A tyrosine stands out among the aliphatic side chains and arginines that line the binding site on the target, a bacterial ChlI/MoxR AAA lid domain-containing protein. All structures and outcomes here came from computational prediction and may not reflect real binding.

Target: MFNIKVDYPSEEEEFEIVDTTTSREAATPVNVLSADDIVNIQRLIRRVPVSEHVLKYAVKLVRTSRDENLDDIGGYLSWGAGPRAGQYLILGSKARAIMMGRTTCDIEDVRAVAYPVLRHRLVTNFRAEADGVTADDLIGRLLEKVEP

Starting binder: GDFEELERIFKRIDRKVKEKDYKEALKLLIKFLLKAYRAFKRSKSKRKKKILIEYMAAALAAFGSNENILNQ

This is the structural model for those sequences.
């Protein structure tokens, strides 16, 4: 069992991961992470609740990335995001919520992690290379096209 | 730069999880998180800090996607 402590001068500026499995003092520096710390963090992430609305949004992003009829997105892809990409988006959203000191995740968390999560799940085609269109460009278009 | 190296480690984490080499994936995740957190603490850019949080979240997601990970 572990606790997460987050210091809040602002959401973007700092966070702190504390190993509390032994009730150690909060002065333990975050630049030392054990395997047990990671297991405990992963268990906490899985306990973060997610609404049906947020789940549906993540699924819609993934499905839209596979829509071959969208020439400005699918026309640049050999492969859209696979079926597990939705799980990656939700787990990443829960992880971001925890790092930001929240107990729930929302649409903004999905949108924020979409870039690092989907960047490695989309396979651009030769047309994308010829036109100078990157996976990040396509993720941006995806986020614009899919309404929460 | 920091993001190029983080991207390389991220791809290795993802590959090791797919290969079910969870011991190596965990070592890579710890390396990734420490590197990203140190960059976060040193950065004066709000934009860079935001992206580093997103990277750490994505790496935790990539590692945690398999239920067997908790058996490591």
């Amino acid at each position: 069992m572990f606790n997460i402590k987050v210091d809040y001068p602002s959401e973007e500026e700092e966070f702190e991961i504390v190993d509390t499995t032994t009730s150690r003092e909060a002065a333990t520096p975050v630049n030392v992470l054990s395997a047990d710390d990671i297991v405990n963090i992963q268990r906490l992430i899985r306990r973060v609740p997610v609404s049906e609305h947020v789940l549906k949004y993540a699924v819609k992003l993934v499905r839209t990335s596979r829509d071959e009829n969208l020439d400005d997105i699918g026309g640049y892809l050999s492969w859209g995001a696979g079926p597990r990409a939705g799980q990656y988006l939700i787990l990443g959203s829960k992880a971001r919520a925890i790092m930001m000191g929240r107990t729930t995740c929302d649409i903004e968390d999905v949108r924020a992690v979409a870039y690092p999560v989907l960047r490695h799940r989309l396979v651009t085609n030769f047309r994308a290379e010829a036109d100078g269109v990157t996976a990040d460009d396509l993720i941006g278009r995806l986020l614009e096209k899919v309404e929460p | 730069g920091d993001f190029e190296e983080l991207e390389r480690i991220f791809k290795r984490i993802d590959r090791k999880v797919k290969e079910k080499d969870y011991k190596e994936a965990l070592k890579l995740l710890i390396k990734f998180l420490l590197k990203a957190y140190r960059a976060f603490k040193r950065s004066k850019s709000k934009r860079k800090k935001k992206i580093l949080i997103e990277y750490m979240a994505a790496a935790l997601a990539a590692f945690g996607s398999n239920e067997n990970i908790l058996n490591q």

Each mutant of this 72-residue minibinder was built on, and compared with, the template, meaning the best design so far. Mutations always refer to the binder.

## Mutant 1

Ala58Met lengthened a helix 3 side chain that rested on target Pro116. The mutant ranked lower. Methionine also reached target Val117 and His120, so the penalty despite added contact may reflect crowding.

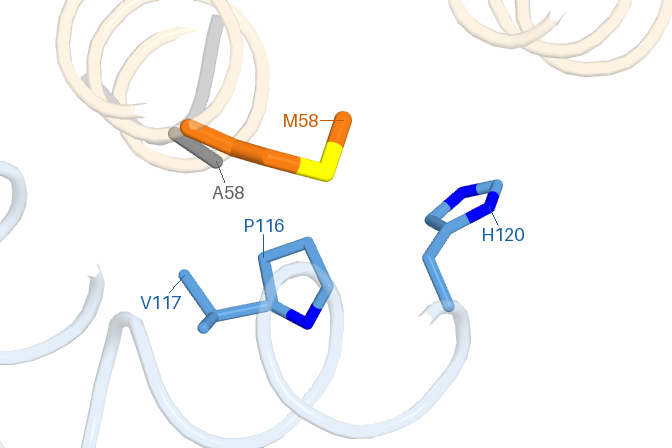
Ala58Met near target Pro116, Val117 and His120, with the old side chain gray, the new one orange and target residues blue. The close-ups each come from a single predicted structure, whose polar contacts are dashed; the discussion ignores those that don't recur across predictions.

## Mutant 2

Glu54Asn removed a charge from a helix 3 residue lying against target Ala112. It ranked higher and became the template. Asparagine kept that packing and hydrogen-bonded to target Arg96 and the Ala112 backbone. Its short amide, which can both donate and accept hydrogen bonds, probably suited these partners better than a carboxylate.

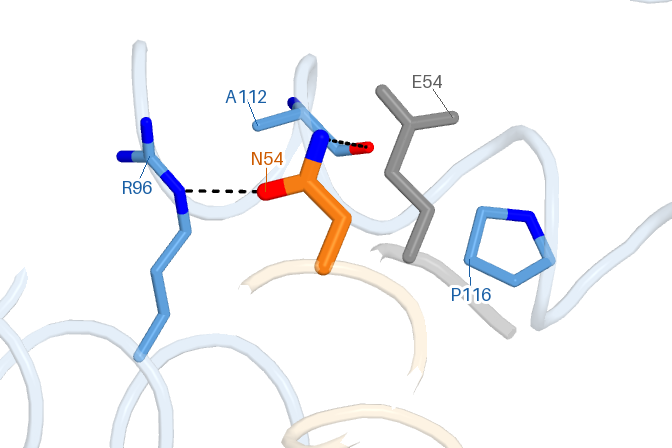
Glu54Asn with target Arg96, Ala112 and Pro116.

## Mutant 3

In Glu7Asp/Ile30Phe/Lys41Ile, the original glutamate paired with target Arg119 and His120, the isoleucine touched target Leu33 and Ile38, and the lysine grazed target Asn31. The combination ranked lower. Asp7 kept the polar bonds and Phe30 added target Ser34, but the binder shifted, and its Leu33 and Leu34 left target Leu33. The bulky ring may have displaced them, though it was not tested alone.

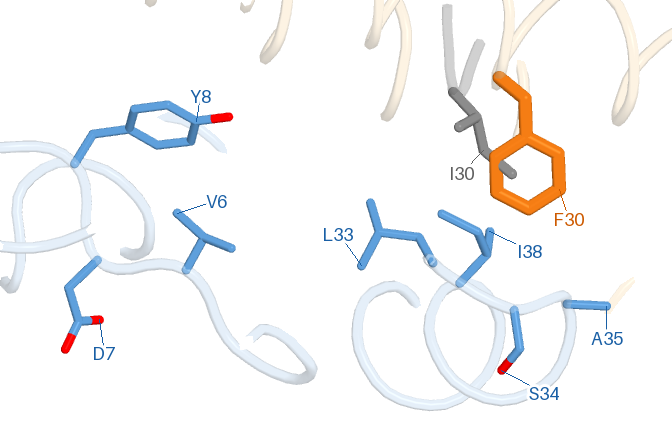
Ile30Phe with target residues including Leu33, Ser34 and Ile38.

## Mutant 4

Lys11Arg/Phe40Tyr/Asn68Glu changed a lysine lying on target His120 and two residues without steady target contact. The ranking was essentially unchanged. Arg11 preserved the charge and the histidine contact, while Tyr40 met target Phe15 to no evident benefit.

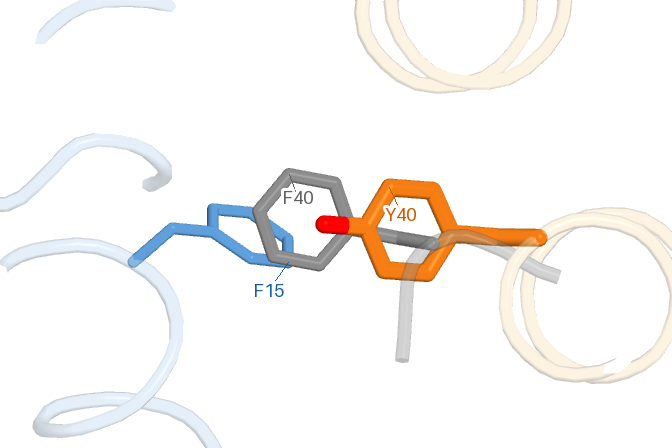
Phe40Tyr beside target Phe15.

## Mutant 5

Ile9Leu altered a helix 1 residue that had no stable partner on the target. The mutant ranked about level with the template. Leucine also stayed clear, as might be expected of a conservative exchange outside the interface.

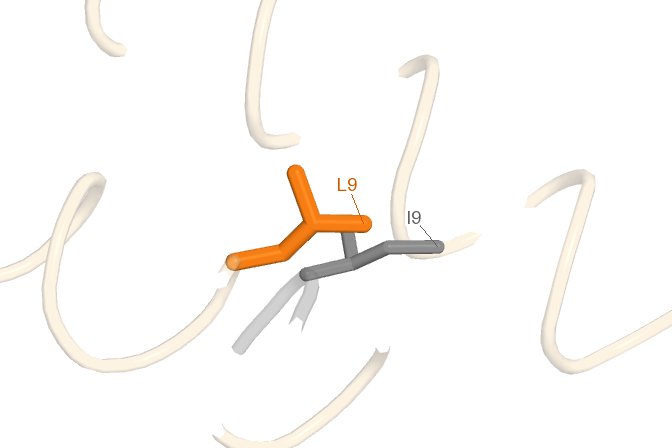
Ile9Leu, with no target residue near enough to draw.

## Mutant 6

Met56Trp replaced a helix 3 methionine nestled against target Met99. This design ranked far lower. Tryptophan still touched Met99, but binder Ile53 no longer did, suggesting that the rigid indole disturbed packing that a flexible chain allowed.

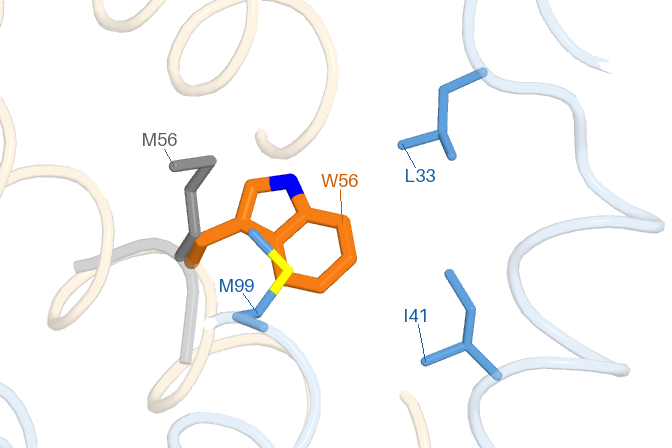
Met56Trp with target Leu33, Ile41 and Met99.

## Mutant 7

Leu60Ile/Gly64Phe/Gln72Met altered a leucine touching target Ile41, Ile45 and Ala95, a glycine, and the free terminal residue. The leucine and glycine made backbone hydrogen bonds to target Gln42 and Arg46, respectively. The result ranked lower. Both bonds disappeared as the binder moved, and Phe64 lay against target Ile38, Gln42 and Ile45. Added bulk or branching may have hindered the close approach of helix 3.

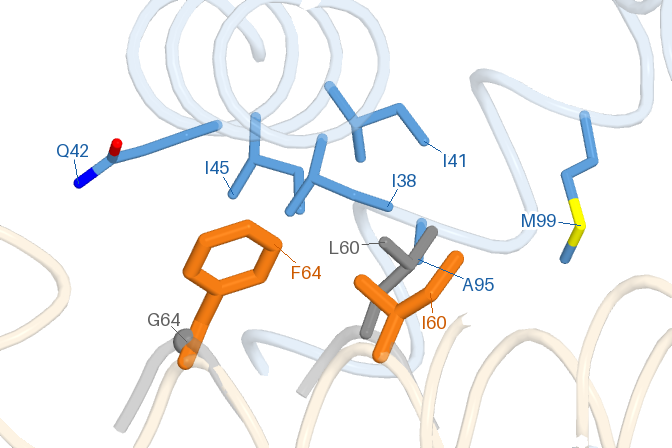
Leu60Ile and Gly64Phe with target residues including Ile41, Gln42 and Ile45.

## Mutant 8

Leu29Tyr put an aromatic ring in helix 2 where leucine had met target Ile38. It ranked much lower. Tyrosine kept that contact and hydrogen-bonded to target Gln42, but the binder shifted, pulling its Leu26 and Phe63 off Ile38. The ring was probably too large for this cluster.

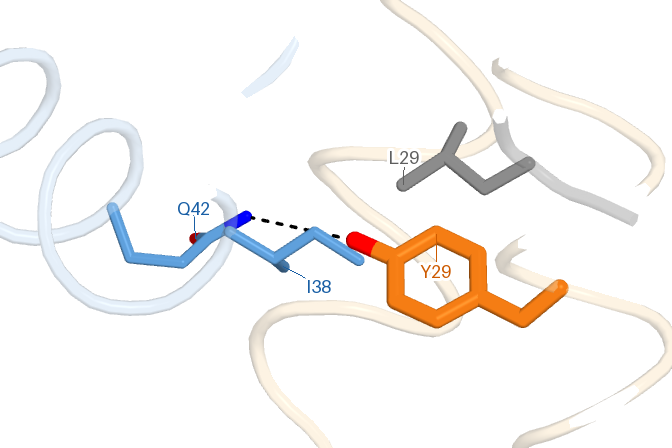
Leu29Tyr with target Ile38 and Gln42.

## Mutant 9

Tyr37Leu/Asn54Leu/Ala57Ser replaced residues that contacted target Val30, Arg96/Ala112 and Ala95/Arg96, respectively. The mutant ranked far below the template. In an altered pose, Leu37 met target Leu33 instead, and Ser57 bonded to the target Arg96 backbone. Leu54 packed on target Ala112 and Val113 but could not reproduce the amide's hydrogen bonds, a plausible part of the loss.

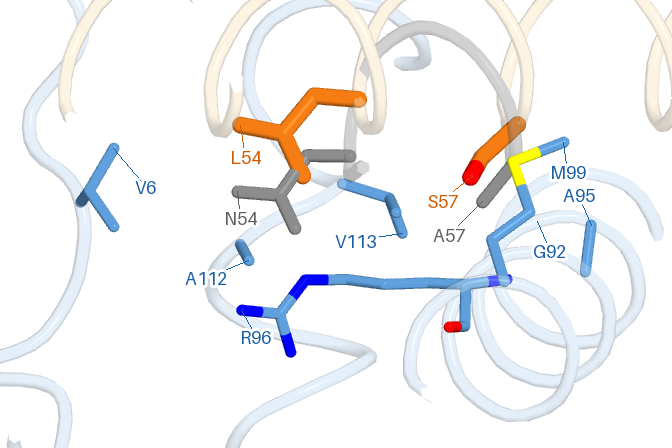
Ala57Ser and Asn54Leu with target residues including Ala95, Arg96 and Ala112.

## Mutant 10

Leu33Ile changed the helix 2 residue facing the target's own Leu33. The ranking barely moved. Isoleucine held the same contact, so either aliphatic shape appeared to serve.

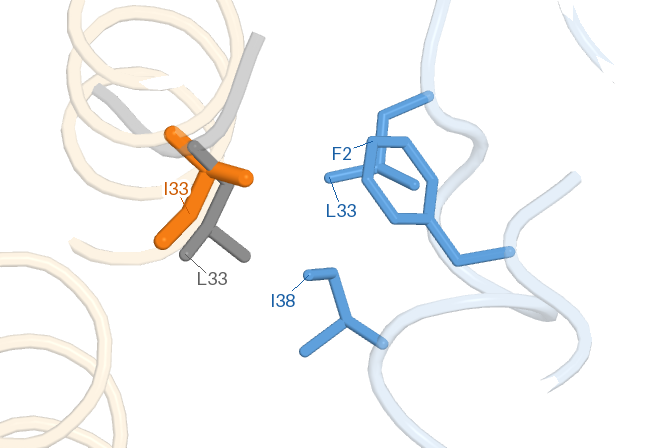
Leu33Ile with target Phe2, Leu33 and Ile38.

## Mutant 11

Leu34Met/Arg38Ala/Ala61Val involved a leucine on target Leu33, an arginine with no lasting contact, and an alanine against target Tyr88 and Leu91. Together they ranked far lower. Met34 moved to target Val30 and Asn31, while Val61 traded Tyr88 for target Ile45 and Gly92. The binder shifted and its Leu60 lost target Ala95, perhaps because valine needed more room than alanine.

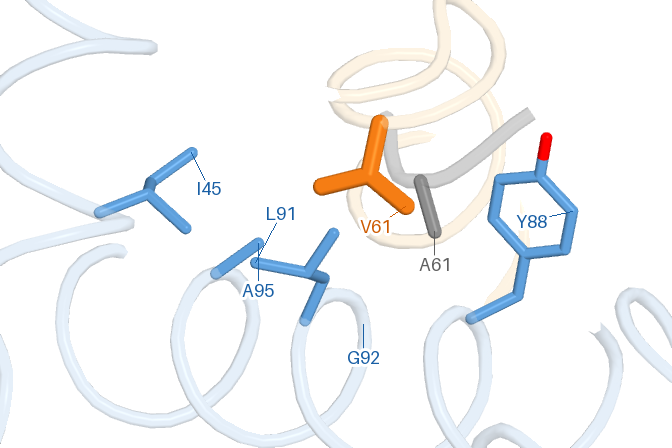
Ala61Val with target residues including Ile45, Tyr88 and Leu91.

## Mutant 12

Leu29Phe exchanged the leucine on target Ile38 for a ring without a hydroxyl. The design ranked lower. Phenylalanine retained the contact, but the binder moved and its Leu26 lost target Ala35 and Ile38. As tyrosine had done the same, aromatic bulk seemed the shared problem.

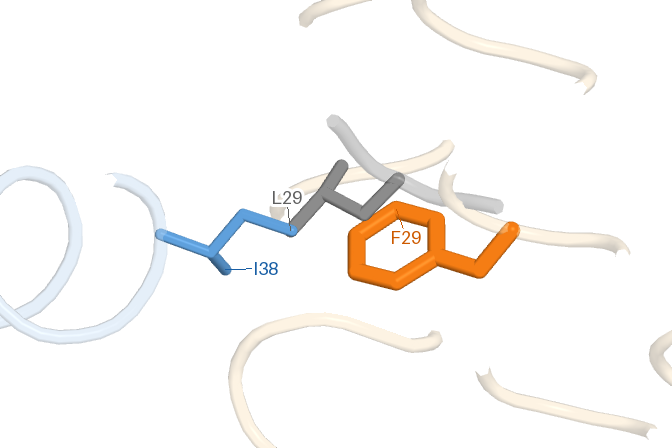
Leu29Phe beside target Ile38.

## Mutant 13

Arg38Asn removed a helix 2 charge that made no consistent contact with the target. It ranked much like the template. Asparagine found no partner either, suggesting that the charge was dispensable.

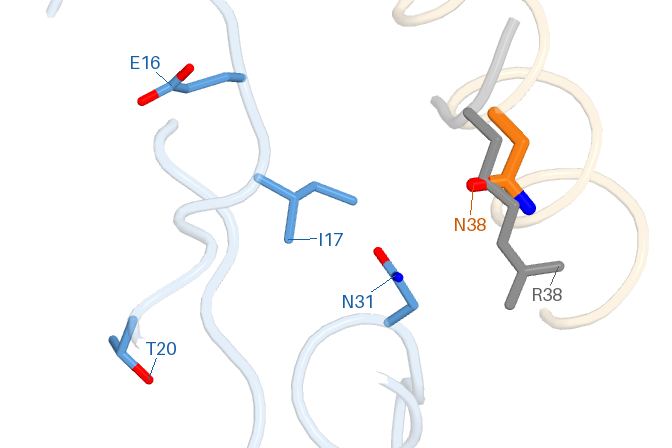
Arg38Asn with target Glu16, Ile17, Thr20 and Asn31.

## Mutant 14

Asp14Tyr/Ala58Trp/Gly64Asp replaced an aspartate salt-bridged to target Arg121, the alanine on target Pro116, and the glycine bonded to target Arg46. This mutant ranked far lower. Its placement was too uncertain to assign contacts. Crowding at positions 58 and 64 would fit earlier results, but the cause remained unresolved.

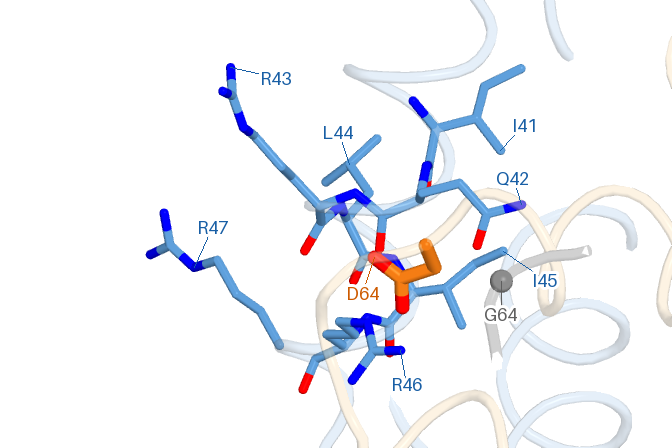
Gly64Asp laid onto the template's pose, with target residues including Gln42, Ile45 and Arg46.

## Mutant 15

Leu34Met, on its own, changed the leucine that touched target Leu33. No appreciable change in rank followed. Methionine kept that contact and added target Asn31. The drop in mutant 11 therefore probably involved its other mutations, with Ala61Val the likelier since position 38 had tolerated asparagine.

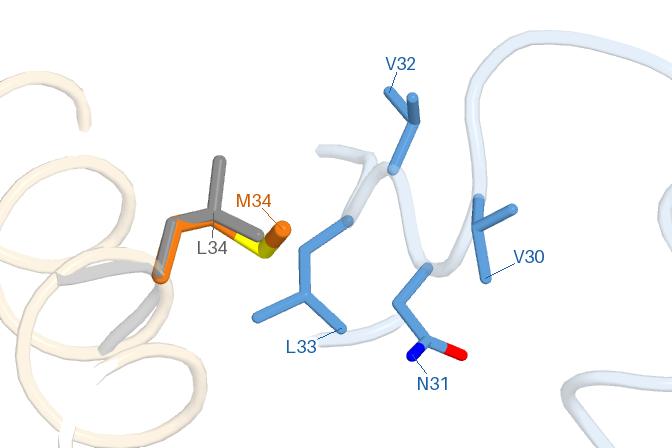
Leu34Met, with the old binder laid onto the new pose, near target Val30, Asn31, Val32 and Leu33.

## Mutant 16

Glu7Ile/Leu29Met/Leu34Gln replaced the glutamate bonded to target Arg119 and His120 and the leucines on target Ile38 and Leu33. It ranked far lower. Ile7 lost the polar bonds, Met29 stayed on Ile38, and Gln34 abandoned Leu33 to hydrogen-bond with the target Asn31 backbone. The binder shifted, and its Ile30 and Phe63 left Ile38. Poorer hydrophobic packing and the missing bonds could both have contributed.

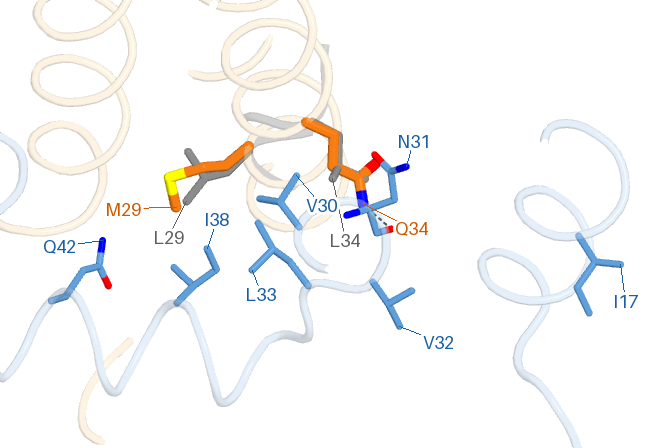
Leu34Gln and Leu29Met with target residues including Asn31, Leu33 and Ile38.

## Mutant 17

Asp14Glu/Lys27Ala/Leu34Phe changed the partner of target Arg121, a lysine without steady target contact, and the leucine on target Leu33. The set ranked far below the template. Glu14 preserved the salt bridge, but the pose changed and Phe34 made no stable contact. The ring may have fitted poorly where leucine and methionine had served, although no mutant isolated it.

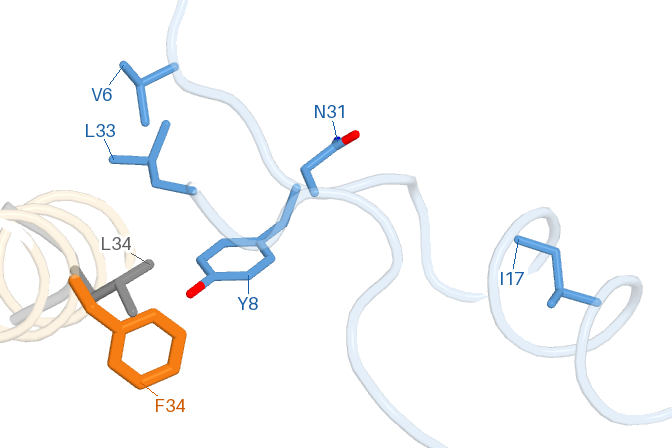
Leu34Phe with target residues including Ile17, Asn31 and Leu33.

## Mutant 18

Ala59Thr/Ala62Val/Phe63Tyr changed, in helix 3, an alanine with no firm contact, another that brushed target Arg121, and a phenylalanine on target Ile38. The mutant ranked higher and became the template. Val62 packed against target Tyr88, whereas Thr59 and Tyr63 had no steady partner. As the binder resettled, its Ile30, Leu33 and Ala58 gained target Ser34, Ile38 and Val117, respectively, while the salt bridges from its Glu7 and Asp14 disappeared. Better packing may have outweighed those losses, but no single mutation could be credited.

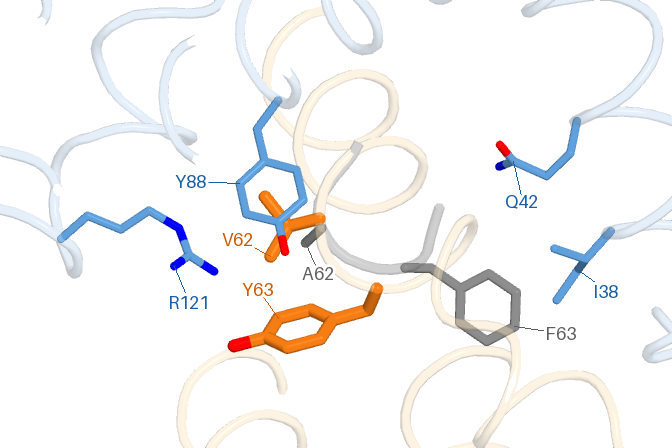
Ala62Val and Phe63Tyr with target Ile38, Gln42, Tyr88 and Arg121.

## Final design and target preferences

The best design carried Glu54Asn/Ala59Thr/Ala62Val/Phe63Tyr. It ranked far higher than the starting binder, and its interface was predicted with confidence.

Final binder: GDFEELERIFKRIDRKVKEKDYKEALKLLIKFLLKAYRAFKRSKSKRKKKILINYMAATLAVYGSNENILNQ

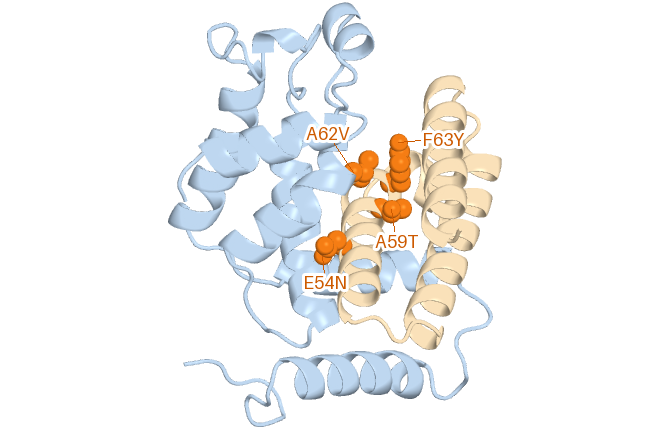
The final complex, with the target pale blue, the binder pale orange and side chains that differ from the start as orange spheres.

The predictions favored a close-fitting, mostly hydrophobic interface carried by binder helices 2 and 3. On helix 2, they favored leucine at position 29 against target Ile38, and leucine or a similar chain at 33 and 34 against target Leu33. On helix 3, the preferred arrangement placed Ile53, Met56 and Leu60 around target Met99, alanines at 57, 58 and 61, glycine at 64 and valine at 62 beside target Tyr88. Apart from Met56 and Ala58, those helix 3 choices were not tested singly. The clearest polar preference was asparagine at 54, bonding to target Arg96 and the Ala112 backbone. Helix 1 kept its contact with target His120, but its salt bridges appeared dispensable.

The predictions disfavored aromatic rings at 29, tryptophan at 56 and methionine at 58. Less certainly, they argued against rings at 30 and 34 and larger residues at 61 and 64. Added contacts often accompanied a lower rank when the existing packing was disturbed.